The target is the XACb0070 ribbon-helix-helix domain-containing protein from a Thermoprotei archaeon.

Target sequence: MGTLTIVISDELEKRLREYLRRTGRIKRGALSSFIENAIRVYLDYIEYSDKRFYAEKDGEVVAKASSLRELANKLRNLNIDPRSVRIYSVEMLRSGRKIGLRGSRL

Starting minibinder sequence: MSEAEKVMEEMKAFAKREYGKEAEEDARDLFDMLNDAGPATPKYLANFYLNMKNIFRARYGMKPTKEARELFARFKKALKAQ

A model of the two together, with the target as the first chain:
Amino acid sequence: MGTLTIVISDELEKRLREYLRRTGRIKRGALSSFIENAIRVYLDYIEYSDKRFYAEKDGEVVAKASSLRELANKLRNLNIDPRSVRIYSVEMLRSGRKIGLRGSRL
Amino acid sequence: MSEAEKVMEEMKAFAKREYGKEAEEDARDLFDMLNDAGPATPKYLANFYLNMKNIFRARYGMKPTKEARELFARFKKALKAQ
């Protein structure tokens, strides 16, 4: 169990406290619980987003990796020629705008 | 040094100059994929070429400047000659 001292903007603190009040989360430890969950969610998001590349073959994602080197190693272990796949980066995935390819002309 | 190897070095230098060390590392890793693979069909080489362009466009906002178009055209030609 750890103790952290943090400084956040006045506007963010105000938004957070108003939310907790509005939703009835005013019990002892509600602020700490909220912050812990927010940190957990954000760390989970960042760790997932560290998969910066993915490979697609025949309409299916066959590998994901944090680097092109790692991606190449995964494809090699699967006996897939890296020249035979479509390689996408997280920048194409981040907004979701390019991922709806199943519903678009391919 | 073959033409393909010369262009690969020029592309790594271009990537580093325009977009920094991370882009140079991406170019190197892509070329390592190409160099480690066995005999290739024209389809595989065309697909690899497109993967490289798409990654640079998506990650680094690469624009179709005269220099970029000429460098990628030389690369495509060099791949076909192999």

All structures and binding effects described here come from computation, and none has been measured.

The binder's D26, in helix 2, rests against the target's L68. How does the mutant D26->L compare with the reference, meaning the best design so far, here the starting one?

The substitution is predicted to weaken binding greatly, and the mutant has no reliable bound pose. Pairing leucine with leucine looks reasonable, but there may be too little room here for a larger hydrophobic side chain. D26 stays.

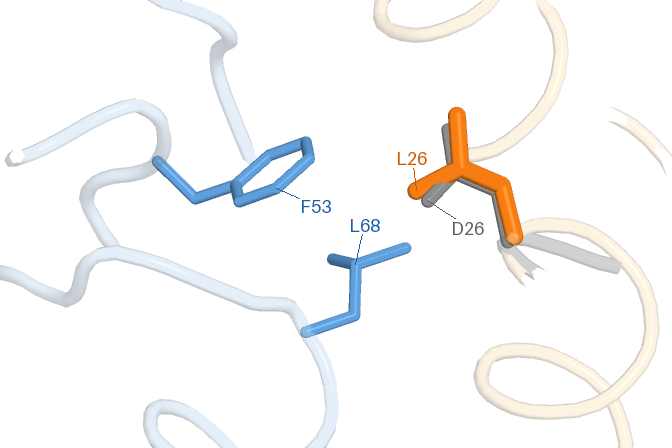
D26->L, overlaid on the reference pose, near target F53 and L68, with the old side chain gray, the new one orange and target residues blue. Only one of the repeated predictions is pictured each time, with dashes for its possible hydrogen bonds; the description keeps to bonds found in a majority of the models.

In binder helix 3, F48 lies against the target's R83. What does F48->W do?

Predicted binding is essentially unchanged. Tryptophan still contacts R83, and its larger ring apparently adds nothing useful, so the reference keeps phenylalanine.

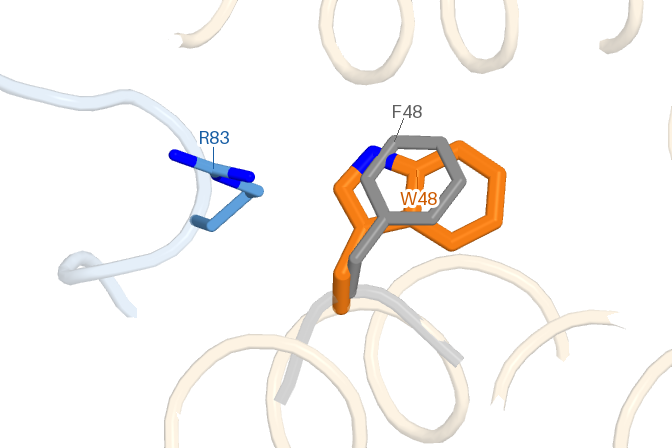
F48->W beside target R83.

What if the same neighbor of target R83 becomes aliphatic, through F48->L?

The modelled interface deteriorates. Leucine makes no consistent contact with the target. It may fill the space between the binder's helices and R83 less well than the longer, flat phenylalanine, which is retained.

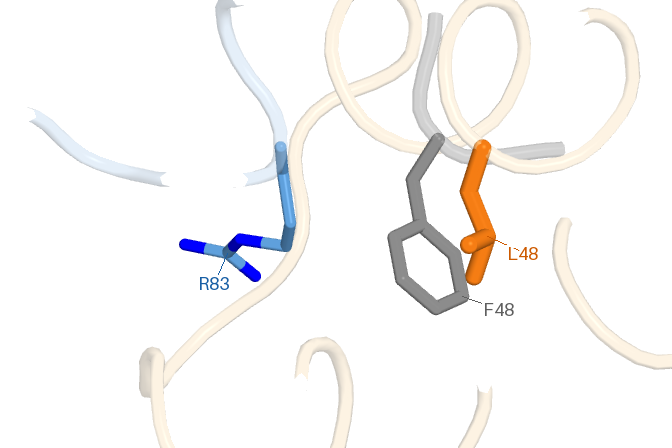
F48->L with target R83.

The binder's L30, a turn along helix 2 from D26, also contacts target L68. How does L30->D fare?

It ranks far worse, with no dependable placement on the target. The likely cause is that a hydrophobic contact gives way to a carboxylate, which is costly to remove from water and gets no compensation from a leucine. L30 remains.

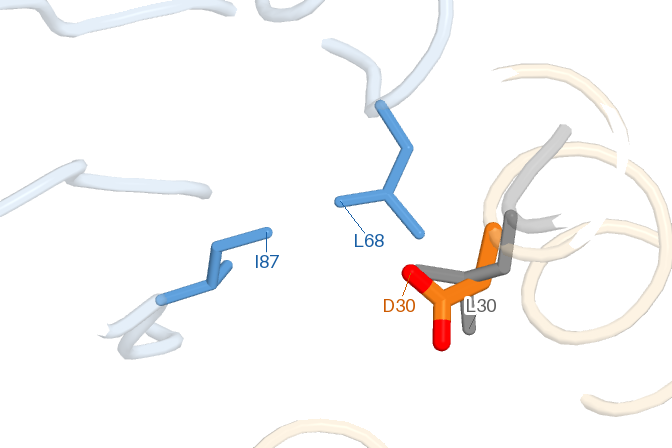
L30->D near target L68 and I87.

R59, in binder helix 3, lies against the target's F53, S89 and E91 and forms a salt bridge with E91, but also sits near the like-charged R52. What is the net effect of R59->A?

This mutant is predicted to diminish binding. Alanine only grazes R52, S89 and E91. The binder's E22 and D26 now form salt bridges with R52, and its A37 gains a backbone hydrogen bond to target R83. These gains seem not to repay the loss of arginine's packing and its pairing with E91, so R59 is kept.

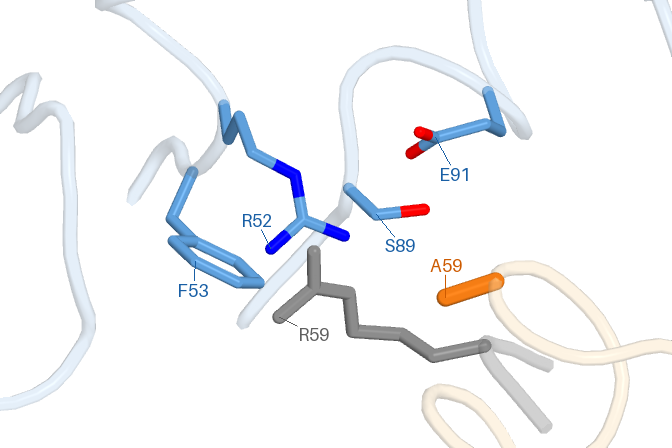
R59->A with target R52, F53, S89 and E91.

Back at the binder's D26, which touches target L68, what happens with D26->V?

The mutant ranks worse, though less severely than the leucine version. Valine maintains the L68 contact, while the binder's D29 loses touch with target R69. Valine branches close to the backbone and suits helices poorly, so it may crowd or shift this part of helix 2. It is not adopted.

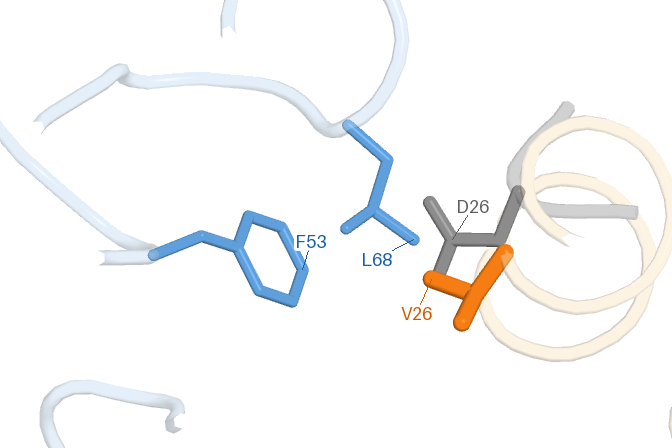
D26->V near target F53 and L68.

From helix 2, the binder's M33 reaches the target's L68, A72, P82 and I87. What follows from M33->L?

Binding is predicted to weaken. Leucine holds on to A72 and P82 but loses L68 and I87, although a salt bridge appears between binder E22 and target R52. Methionine's long, flexible chain probably spans this hydrophobic patch in a way that a shorter, branched one cannot. M33 stays.

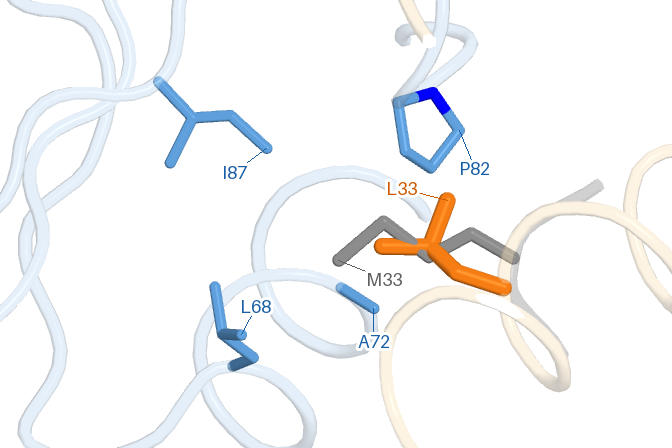
M33->L among target L68, A72, P82 and I87.

A40, in the binder's loop between helices 2 and 3, touches target R83. How does the model respond to A40->L?

The ranking hardly moves. Leucine also contacts R83, and binder A37 gains packing with target P82 and a backbone hydrogen bond to R83. Meanwhile, binder Y44 loses target D81, and binder F48 loses R83. The gains and losses may simply cancel, and alanine is retained.

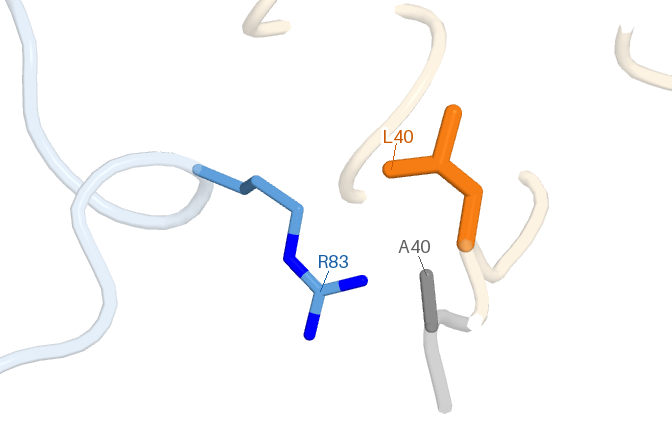
A40->L beside target R83.

The binder's D29, in helix 2, packs against the target's L68 and R69. What comes of lengthening it with D29->E?

The modelled interface deteriorates. Glutamate keeps both contacts and adds a salt bridge to R69, so the contacts do not explain the result. A new ion pair is evidently no guarantee of a better prediction, and D29 remains.

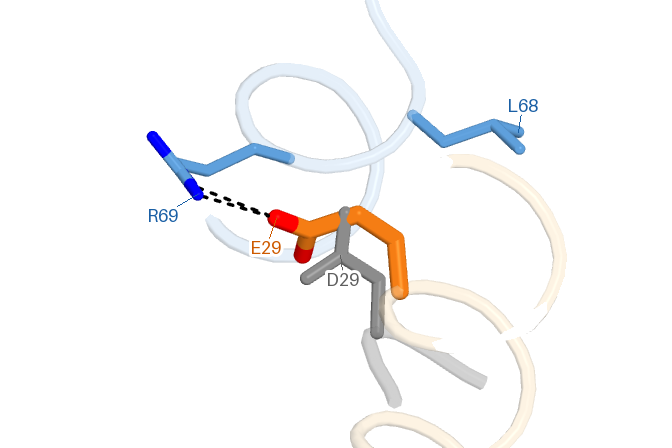
D29->E with target L68 and R69.

N51, in binder helix 3, hydrogen-bonds to the backbone of the target's V85 and I87 and lies against R86 and I87. Where does N51->W rank?

It ranks far worse. Tryptophan packs against V85, R86 and I87, but the backbone hydrogen bonds are gone. Binder A58 gains contact with target E91, while binder M33 loses L68, G38 loses its backbone hydrogen bond to R83, and Y44 loses D81. A small amide can both donate and accept hydrogen bonds along an exposed strand edge, whereas the bulky ring probably pushes the surfaces out of register. N51 is kept.

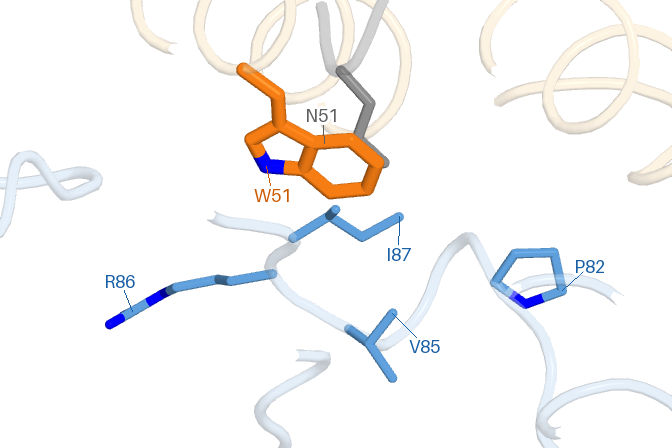
N51->W alongside target P82, V85, R86 and I87.

Near the start of binder helix 3, Y44 rests on the target's loop residues D81, R83 and S84. What is the effect of Y44->Q?

The substitution is predicted to strengthen binding. Glutamine still packs against R83 and now hydrogen-bonds to S84, though the packing with D81 is gone. A flexible amide plausibly suits this polar stretch better than a large ring does. This mutant becomes the reference.

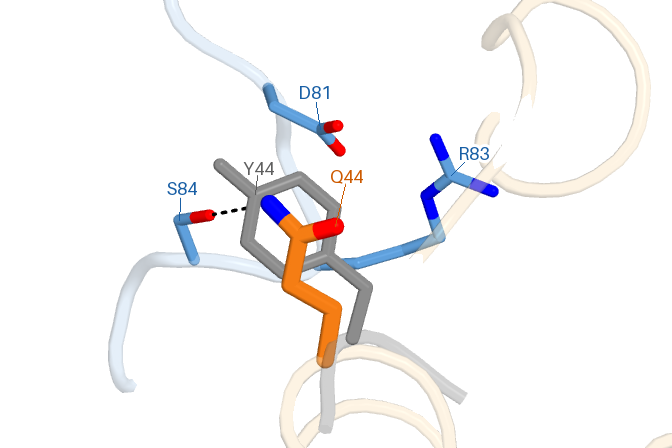
Y44->Q with target D81, R83 and S84.

The binder's N54, in helix 3, only brushes target M92. What does adding N54->Q to the new reference do?

Predicted binding stays about level. Glutamine likewise only brushes M92, suggesting that the extra length finds nothing to engage. The substitution is not carried forward.

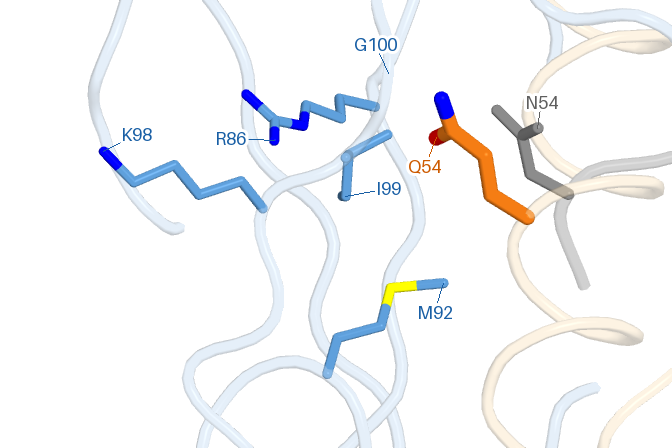
N54->Q near target R86, M92, K98, I99 and G100.

Its neighbor in the binder, I55, packs against target I87. How does I55->K turn out?

It is predicted to diminish binding sharply, and no trustworthy complex emerges. Lysine presumably brings a charge into a hydrophobic contact, on a target surface already rich in arginine. I55 stays.

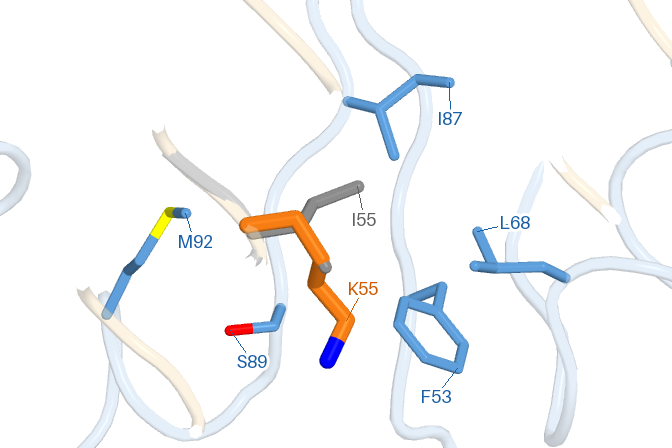
I55->K, overlaid on the reference pose, near target F53, L68, I87, S89 and M92.

The binder's F48 still lies against target R83 in this reference. What difference does a hydroxyl make, in F48->Y?

The modelled interface deteriorates greatly. Tyrosine keeps the R83 contact, so the contacts leave the drop unexplained. Since the larger tryptophan was tolerated in the earlier reference, size alone is an unlikely cause. Perhaps the hydroxyl points somewhere it cannot be accommodated. F48 is retained.

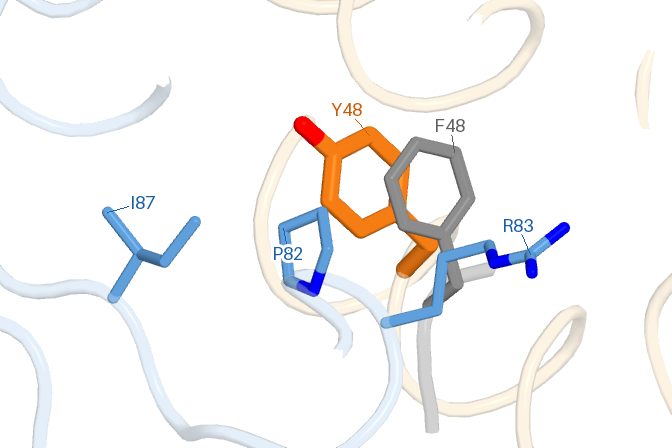
F48->Y with target P82, R83 and I87.

What happens when the binder's D26, still against target L68, is shortened by D26->A?

The mutant ranks about the same as the reference. Alanine scarcely reaches L68. Binder N54 gains packing with target M92 and binder R59 with target R52, while binder L34 loses R83. Taken with the leucine and valine mutants, this suggests that the charge at position 26 is dispensable and that branched hydrophobic bulk is the difficulty. The reference keeps D26.

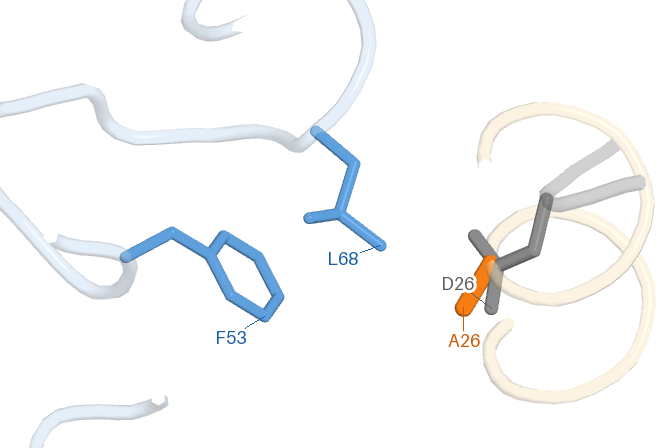
D26->A near target F53 and L68.

In the reference, the binder's loop residue A37 makes only glancing contact with target D81 and R83. What does A37->Y do?

It is predicted to boost binding. Tyrosine packs against D81, P82 and R83, and farther away binder N54 and A58 gain contacts with target M92 and E91, respectively. Aromatic rings sit well against proline and arginine, and this one probably covers loop surface that alanine left open. The substitution is kept.

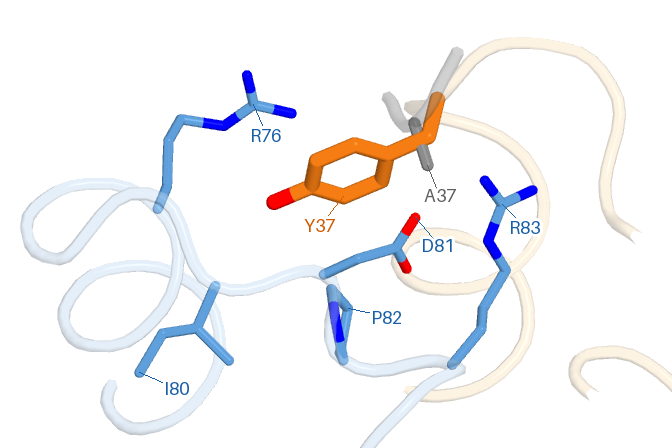
A37->Y with target R76, I80, D81, P82 and R83.

The best design overall therefore carries Y44->Q and A37->Y. It ranks far better than the start, and its interface is predicted with confidence.

Final sequence: MSEAEKVMEEMKAFAKREYGKEAEEDARDLFDMLNDYGPATPKQLANFYLNMKNIFRARYGMKPTKEARELFARFKKALKAQ

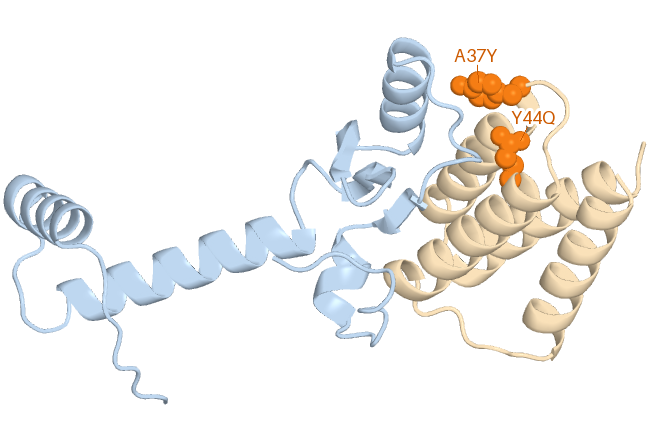
The final complex, with the target pale blue, the binder pale orange and the substituted side chains Y37 and Q44 as orange spheres.

For this target, the predictions favor a binder that covers the hydrophobic patch around L68, A72, P82 and I87 with well-fitted nonpolar side chains: leucine at binder position 30, a flexible methionine at 33 and isoleucine at 55. They also favor small amides along the target's exposed backbone. Binder N51 bonds to V85 and I87, and N47, which was never varied, bonds to R83 and V85.

At the target loop from D81 to S84, the preferred pairing is an aromatic ring at binder position 37 and a polar amide at 44, which in the final model hydrogen-bonds to both D81 and S84. Binder position 48 does best with phenylalanine or tryptophan, although its contact with R83 is not seen in the final model. At the edges, the predictions favor arginine at binder position 59, opposite target E91, and aspartate at 29, which together with binder D32 forms salt bridges to target R69 in the final complex.

They disfavor a charge at binder position 30 or 55, a bulky ring at 51, branched hydrophobic residues at 26, leucine at 33 or 48, tyrosine at 48, glutamate at 29 and trimming 59 to alanine. The longer side chains tried at 40 and 54 bring no predicted gain.